Reading an antibody interface on a MaoC-like protein

A phenylalanine in a surface loop, with a glutamine beside it, marks the site studied here. The target is a MaoC-like domain-containing protein from Chloroflexota, and the sequence may be just one domain of it. The binder is an antibody Fv. All structures and outcomes described here are computed, and none has been measured.

Target sequence: MPVISKEIKQKNLNAYAKASGDDNPLHLDPEFAAKTQFGGIIAHGMLTLAFVSEMMAAAHGRDWLESGGLRVRFKGAAYVGDRVDVWGNLAKEDGLSRNYSVGVRNSTSGQELITGTAGLDIKQG

Starting design: VH: QVQLQQSGAELVRAGSSVKMSCKASGYTLRGSLINWVKQRPGQGLEWIGYIRLLNGYTSYNEKFKGKTTLTVDRSSSTAYMQLRSLTSEDAAVYFCARSLASLGPGGIGPFDSWGQGTTLTVSS VL: DIQMTQTTSSLSASLGDRVTISCRASQDIDEELNWYQQKPDGTVKLLIYYADDLESGVPSRFSGSGSGTDYSLTISNLEHEDIATYFCQQFYSLPLTFGGGTKLEIK

In silico complex, binder last:
Amino acid sequence: MPVISKEIKQKNLNAYAKASGDDNPLHLDPEFAAKTQFGGIIAHGMLTLAFVSEMMAAAHGRDWLESGGLRVRFKGAAYVGDRVDVWGNLAKEDGLSRNYSVGVRNSTSGQELITGTAGLDIKQG
Amino acid sequence: QVQLQQSGAELVRAGSSVKMSCKASGYTLRGSLINWVKQRPGQGLEWIGYIRLLNGYTSYNEKFKGKTTLTVDRSSSTAYMQLRSLTSEDAAVYFCARSLASLGPGGIGPFDSWGQGTTLTVSS
Amino acid sequence: DIQMTQTTSSLSASLGDRVTISCRASQDIDEELNWYQQKPDGTVKLLIYYADDLESGVPSRFSGSGSGTDYSLTISNLEHEDIATYFCQQFYSLPLTFGGGTKLEIK
Repeated sequence: MPVISKEIKQKNLNAYAKASGDDNPLHLDPEFAAKTQFGGIIAHGMLTLAFVSEMMAAAHGRDWLESGGLRVRFKGAAYVGDRVDVWGNLAKEDGLSRNYSVGVRNSTSGQELITGTAGLDIKQG
Repeated sequence: QVQLQQSGAELVRAGSSVKMSCKASGYTLRGSLINWVKQRPGQGLEWIGYIRLLNGYTSYNEKFKGKTTLTVDRSSSTAYMQLRSLTSEDAAVYFCARSLASLGPGGIGPFDSWGQGTTLTVSS
Repeated sequence: DIQMTQTTSSLSASLGDRVTISCRASQDIDEELNWYQQKPDGTVKLLIYYADDLESGVPSRFSGSGSGTDYSLTISNLEHEDIATYFCQQFYSLPLTFGGGTKLEIK
């Protein structure tokens, strides 16, 4: 699988909020975030999920874009300054169908952020 | 790896208060929530609440709000639990346990490190 | 509050056996369930989190399964060190709640 590793930066969260419309102050406002169980700004769960999609797209290109699907559980959090690593392993292959075990690990804290499965169909030709 | 060291056993008179401690140490403590759990003989485990180690944010089980106060000393990475107006019902072993905040509906994850427990005996 | 029920309060088994400990939640907890082991000396450790994820350093003879309201912990090839009380815990909603525990003894 392609190697995807990202440092979480505030400018990326700001850009994601603008593009997605998810402007929850947990991701943007340090004073708000400090008063939560997290105690600081964390990345959007959907942004870290997008890194899984990035890995799958790098591995399978158009096949991922046309037939890809994800089923995941959000677990831990990534703080600004944390490094996160995407992982994936082929779990099942059946004809043209492929199913992967996938996730995102916070390599700074050691916490899993996302675990789940990714499925797609490979085209002939 | 996070390690939790709890203060020693306590023998305290009914009606008075007690304060016990839970000192955290380890590779990284950022994001740590210190949970407190009560275990009476022949009873199950009861979650009391948690406190965020680095800033003192708390969440209490409603059952314990009038009985307990959770505090932290950030400089020593030590969490404290004070129990007031002690009765025989408060005699138990009290554990501290570490979790990280999570995105699930409950907002906190599994207890991945436990202190050794502090035994409280209440005398009349 | 979510009630967690472990109907078997104690269990006797022989070395090498496979044992299964059950836990039922009063509502769907979406696999947000942990298993803890309490040794006779009182020490507690995490075995399984999110219903079926094995904690680092825990022997692979421990496994978890389940979904919805019904969950189980399985110990294969039982060893003497597995003498302990086992608790399930939901973390789907606050307050966090535990099962009543299942005490495992080797006969």

Binder residues carry HC or LC for the heavy or light chain, and residues without a prefix belong to the target. Numbering runs sequentially along each chain and follows no antibody scheme.

In the starting design, the HC grips the target loop containing Q37 and F38, along with the helix end just before it. HC R30 lies against Y79 and forms a salt bridge with D82, while HC L100 rests on Q111. The LC brings acidic side chains to R73 and K75. Each variant is built on the running best and compared with it, beginning with this design.

What happens with HC L33→F + HC Y57→F? The variant scores below the starting design and is set aside. In CDR-H1, HC L33 only grazes Q37, whereas the phenylalanine packs against it. In CDR-H2, HC F57 keeps the tyrosine's contacts with T36 and Q37 but loses K35. HC A101 also comes away from Q37. The added ring may crowd the glutamine, though this pair cannot show which substitution is responsible.

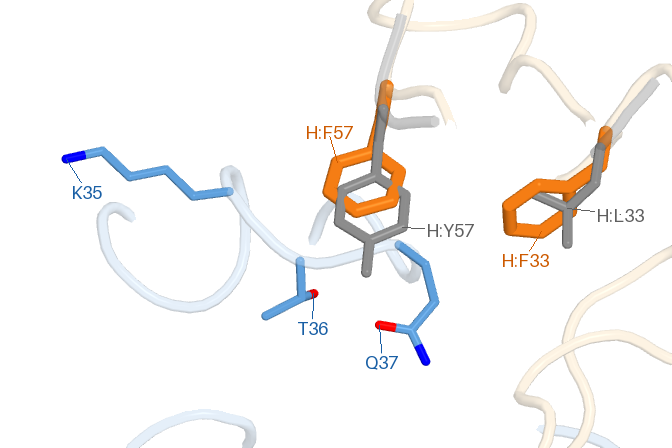
HC L33→F + HC Y57→F beside K35, T36 and Q37, with old side chains in gray, new ones in orange and target residues in blue. In every panel, a dashed line is a polar contact in that particular model; the text counts only contacts that most of the models share.

How does LC E31→T compare? It scores about level with the running best, which stays as it is. The CDR-L1 glutamate forms a salt bridge with R73, and threonine replaces that with a hydrogen bond. A neutral polar partner seems sufficient here, perhaps because LC D30 is also available to balance the arginine's charge.

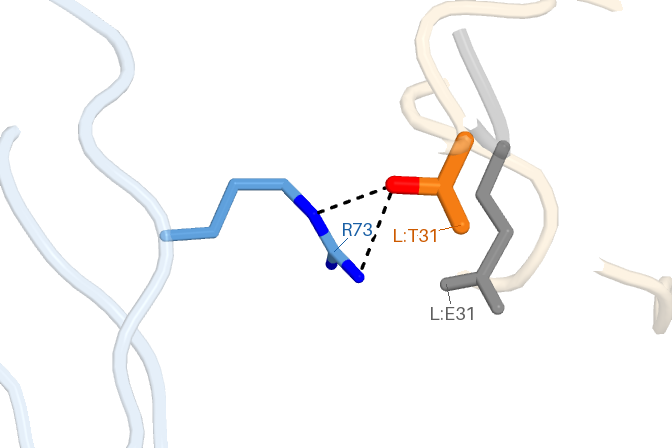
LC E31→T next to target R73.

What comes of HC R52→D + HC A101→Q + HC L103→F? This variant falls far below the running best and is dropped. Beforehand, HC R52 in CDR-H2 hydrogen-bonds to the backbone of Q37 and F38 and lies against F38 and G39. In CDR-H3, HC A101 touches Q37 and F38, while HC L103 meets F38 and F74 and makes a backbone hydrogen bond with K75. The variant has no reliably predicted pose, so its contacts cannot be read. Reversing a charge while enlarging other side chains around the same loop may be too much to accommodate.

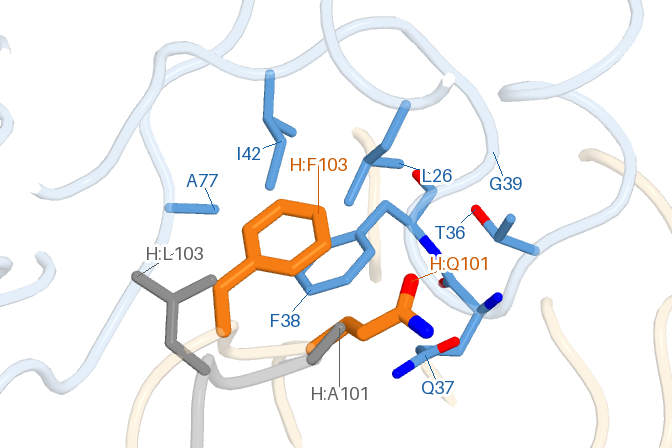
HC A101→Q and HC L103→F laid onto the earlier design's pose, near target residues including Q37, F38 and I42.

Where does HC Y57→F + HC L103→P land? It scores below the running best, and neither substitution is kept. HC F57 merely brushes K35, giving up the tyrosine's packing along K35, T36 and Q37, and HC Y50 loses Q37 too. Proline sits against F74, K75 and G76, but lacks the leucine's contact with F38 and its backbone hydrogen bond to K75. New hydrogen bonds appear from HC R30 to the V80 backbone and from LC Y50 to the K75 backbone. They apparently do not offset the looser hold around Q37.

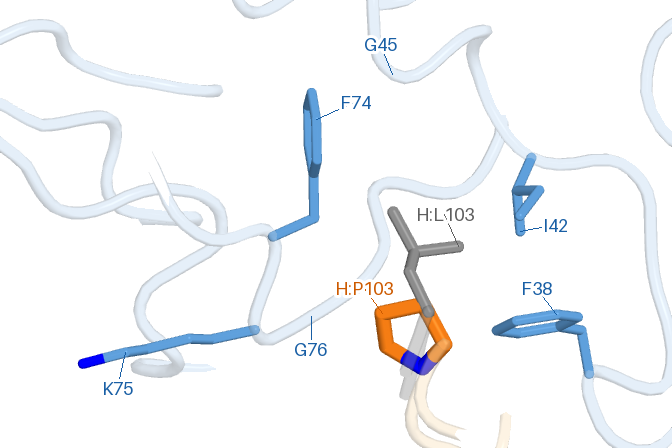
HC L103→P among target residues including F38, F74, K75 and G76.

What is the effect of HC R52→A? The variant scores above the starting design and becomes the running best. Alanine gives up the arginine's hydrogen bonds and packing, and hardly reaches Q37. Its neighbors rearrange: HC L54 settles on G39, and HC N55 gains a hydrogen bond to the T36 backbone. HC L103 moves to I42, leaving F38, F74 and its bond with K75. A plausible reading is that the long arginine keeps CDR-H2 from seating closely. A side chain with many contacts can still be worth replacing.

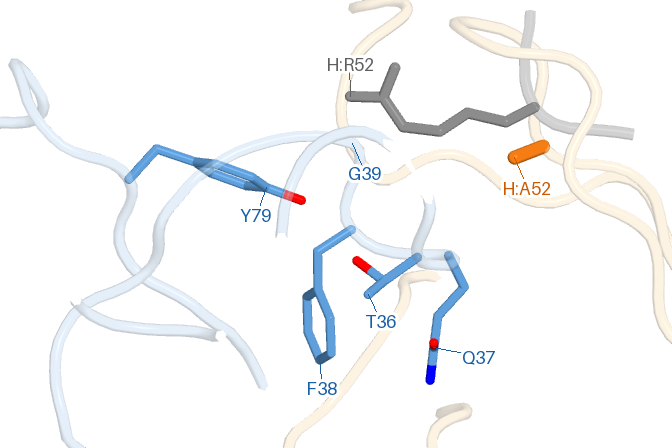
HC R52→A facing T36, Q37, F38, G39 and Y79.

How does HC L103→P + LC Y49→N fare? It comes out above the running best, and both substitutions are carried forward. Proline trades the leucine's contact with I42 for packing on F38 and G76, and its ring may steady CDR-H3. At the framework position, LC Y49 only leans on K75, whereas asparagine hydrogen-bonds to it, a natural pairing for a lysine. LC Y50 loses a hydrogen bond to the F74 backbone. The same proline appeared earlier in a variant that scored lower, so either its setting matters or the asparagine supplies the gain.

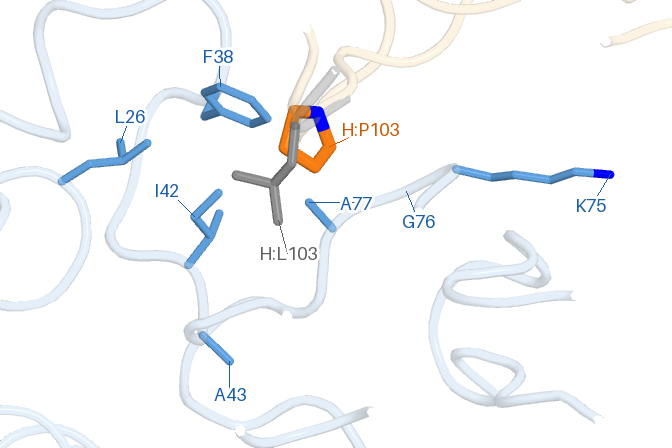
HC L103→P with nearby target residues including F38, I42, K75 and G76.

What does HC L100→H + HC S102→K do? The result is about even with the running best, so the pair is not adopted. Both positions are in CDR-H3. Histidine keeps the leucine's packing on Q111 and adds a hydrogen bond to it. Lysine packs on K75 but forfeits the serine's hydrogen bond to that residue's backbone. Elsewhere, HC Y57 picks up K35. The gains and losses may cancel, or each may simply be small.

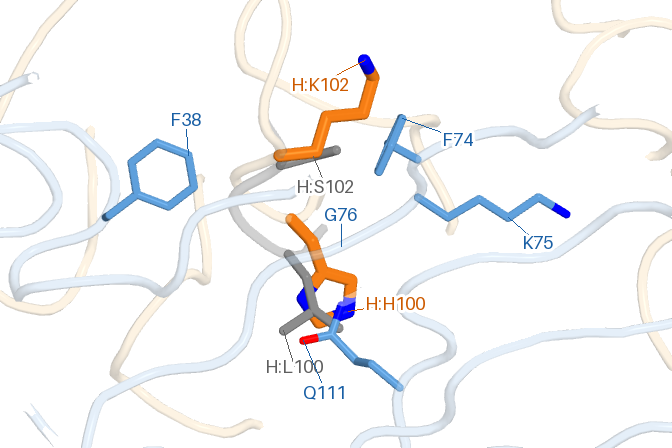
HC L100→H + HC S102→K near F38, F74, K75, G76 and Q111.

How about HC A52→N + HC Y57→F + HC L100→F? This scores neither clearly above nor below the running best, which remains in place. Asparagine reaches the Q37 backbone with a hydrogen bond, where alanine makes only a glancing contact. HC F57 holds T36 and Q37 as tyrosine does and adds K35, while HC F100 takes over the leucine's place on Q111. The contacts look somewhat richer, and they do not explain why the outcome is unchanged.

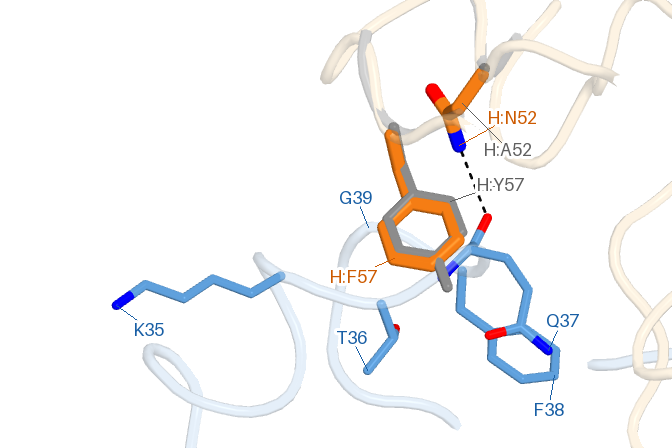
HC A52→N and HC Y57→F along the target stretch from K35 to G39.

What follows from HC G31→F + LC Y50→R? The variant ends up far below the running best and is discarded. In CDR-H1, glycine lies just within reach of Q37, F38 and Y79, and phenylalanine packs on F38, A77 and Y79. HC Y57 gains K35. In CDR-L2, arginine keeps the tyrosine's backbone hydrogen bond to R73 and its packing there, but loses the packing and hydrogen bond at K75. It also puts a positive charge close to R73, and LC D53 loses its salt bridge to that residue. Repulsion is a likely cause, although the bulky new ring could contribute.

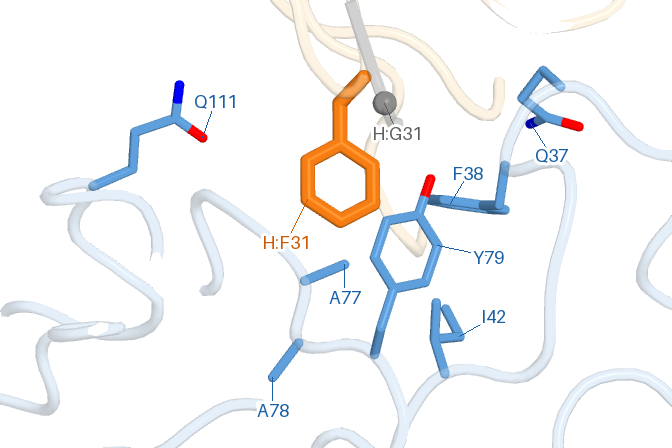
HC G31→F near target residues including F38, A77 and Y79.

What does HC L33→F do by itself? It scores below the running best and is not kept. Leucine already packs on Q37 in this design, so phenylalanine gains no new partner. Meanwhile HC Y50 and HC A101 lose contact with Q37, and the backbone of HC G107 loses its hydrogen bond to it. HC P103 gains F74. The larger ring seems to displace other residues that cradle the glutamine.

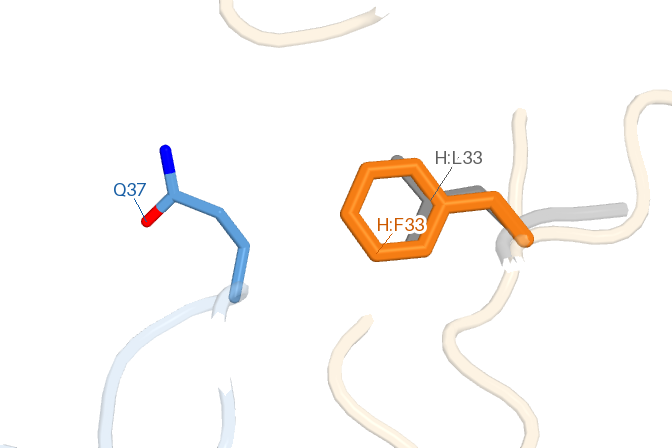
HC L33→F against target Q37.

And HC L33→F + HC Y57→F + HC L100→F? Together they score roughly level with the running best, and none is carried forward. Each phenylalanine keeps its predecessor's partners: Q37 for HC F33, T36 and Q37 for HC F57, and Q111 for HC F100. As with HC L33→F alone, HC Y50, HC A101 and HC G107 let go of Q37, and HC P103 gains F74. The added substitutions apparently compensate, but the contacts do not show how.

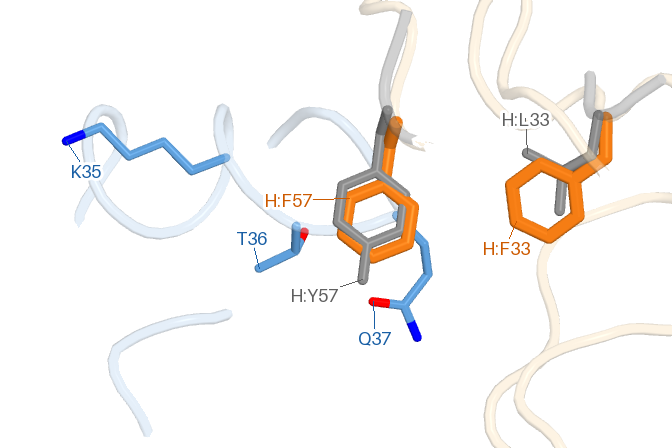
HC L33→F and HC Y57→F beside K35, T36 and Q37.

How does HC G31→L + LC D53→E turn out? It scores much the same as the running best, which is retained. Leucine packs on F38 and Y79, where glycine scarcely makes contact, and HC Y57 gains K35. In CDR-L2, glutamate preserves the aspartate's salt bridges to R73 and K75, suggesting that either length of acid serves. HC position 31 evidently has room for a side chain, which points more toward LC Y50→R in the earlier steep drop, without proving it.

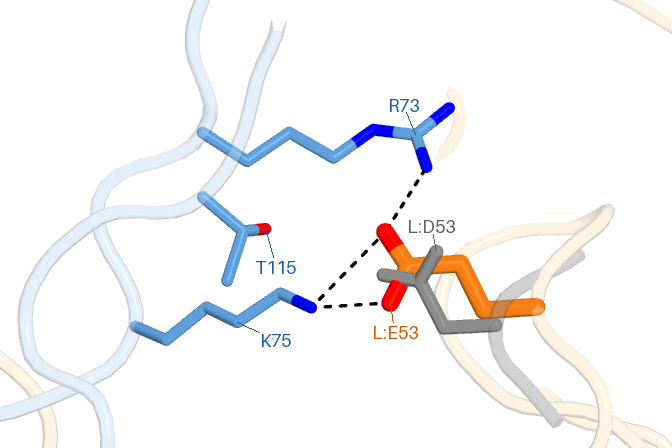
LC D53→E with target R73, K75 and T115.

What results from HC A52→N + HC L100→F + LC L96→S? The variant scores above the running best and takes its place with all three substitutions. Asparagine turns the alanine's faint touch into a hydrogen bond with the Q37 backbone. HC F100 spans S109 and Q111, where leucine meets only Q111. LC position 96, in CDR-L3, has no stable target contact as either residue. HC L33 and HC G107 lose their contacts with Q37. The same HC substitutions scored level when combined with HC Y57→F, so keeping that tyrosine may matter, or the serine may help indirectly.

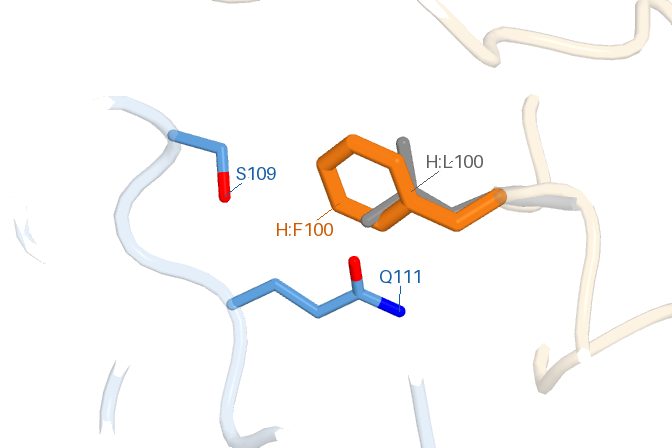
HC L100→F beside S109 and Q111.

Where does HC T28→N + LC E31→D stand? It is about level with the running best and is left out. In CDR-H1, asparagine retains the threonine's packing on S109 and adds a hydrogen bond to the T108 backbone. Aspartate keeps the glutamate's salt bridge with R73. The extra hydrogen bond may be worth little if water can satisfy the same groups.

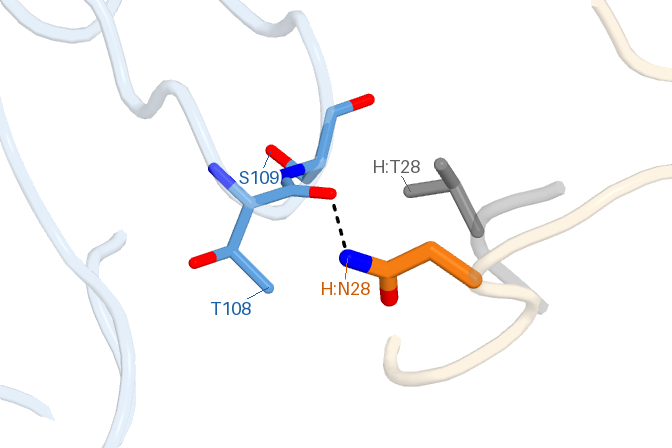
HC T28→N near T108 and S109.

What happens with HC R30→H + HC G107→A + LC E31→R? This scores below the running best and is not adopted. Histidine still lies on Y79 but loses the arginine's salt bridge with D82. In CDR-H3, alanine only skims Q37, as glycine does. LC R31 replaces a salt bridge to R73 with a nearby like charge. R73 then changes partners, leaving LC Y50, LC D52 and LC D53 for LC D30 and LC E32. Both charge changes are plausible causes, and this variant cannot separate them.

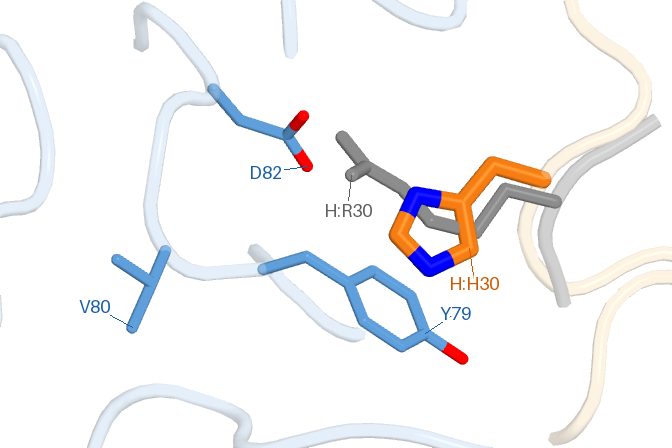
HC R30→H beside Y79, V80 and D82.

The best design overall is the one completed by HC A52→N + HC L100→F + LC L96→S. It scores far above the start, and its interface is predicted with confidence. Relative to the start, it carries HC R52→N + HC L100→F + HC L103→P + LC Y49→N + LC L96→S.

Final design: VH: QVQLQQSGAELVRAGSSVKMSCKASGYTLRGSLINWVKQRPGQGLEWIGYINLLNGYTSYNEKFKGKTTLTVDRSSSTAYMQLRSLTSEDAAVYFCARSFASPGPGGIGPFDSWGQGTTLTVSS VL: DIQMTQTTSSLSASLGDRVTISCRASQDIDEELNWYQQKPDGTVKLLINYADDLESGVPSRFSGSGSGTDYSLTISNLEHEDIATYFCQQFYSLPSTFGGGTKLEIK

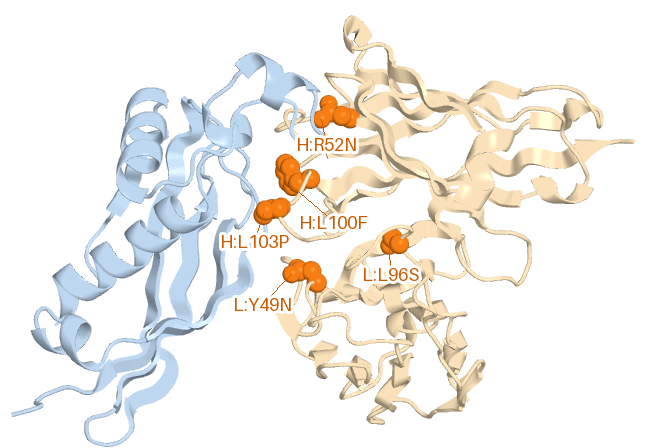
The final complex, with the target in pale blue, the binder in pale orange and side chains that differ from the start as orange spheres.

The predictions favor a close, uncrowded fit around Q37 and F38. HC Y50, HC Y57 and the small HC A101 provide the packing, while HC N52 and HC N55 hydrogen-bond to the target backbone. HC position 52 does better with alanine than with arginine, and the best design places a compact asparagine there. Leucine is the safer choice at HC position 33. In CDR-H3, the favored combination has phenylalanine at 100 over S109 and Q111, serine at 102 bonding to the K75 backbone, and proline at 103 against G76.

Around R73 and K75, the predictions favor acidic or neutral polar partners: LC E31, LC D52 and LC D53, supported by LC N49 and the ring of LC Y50. The acidic D82 is matched by HC R30, which also covers Y79. The changes to avoid are placing positive charge beside R73, giving up the partner of D82, and adding bulk around Q37, though the charge lessons come from combined substitutions.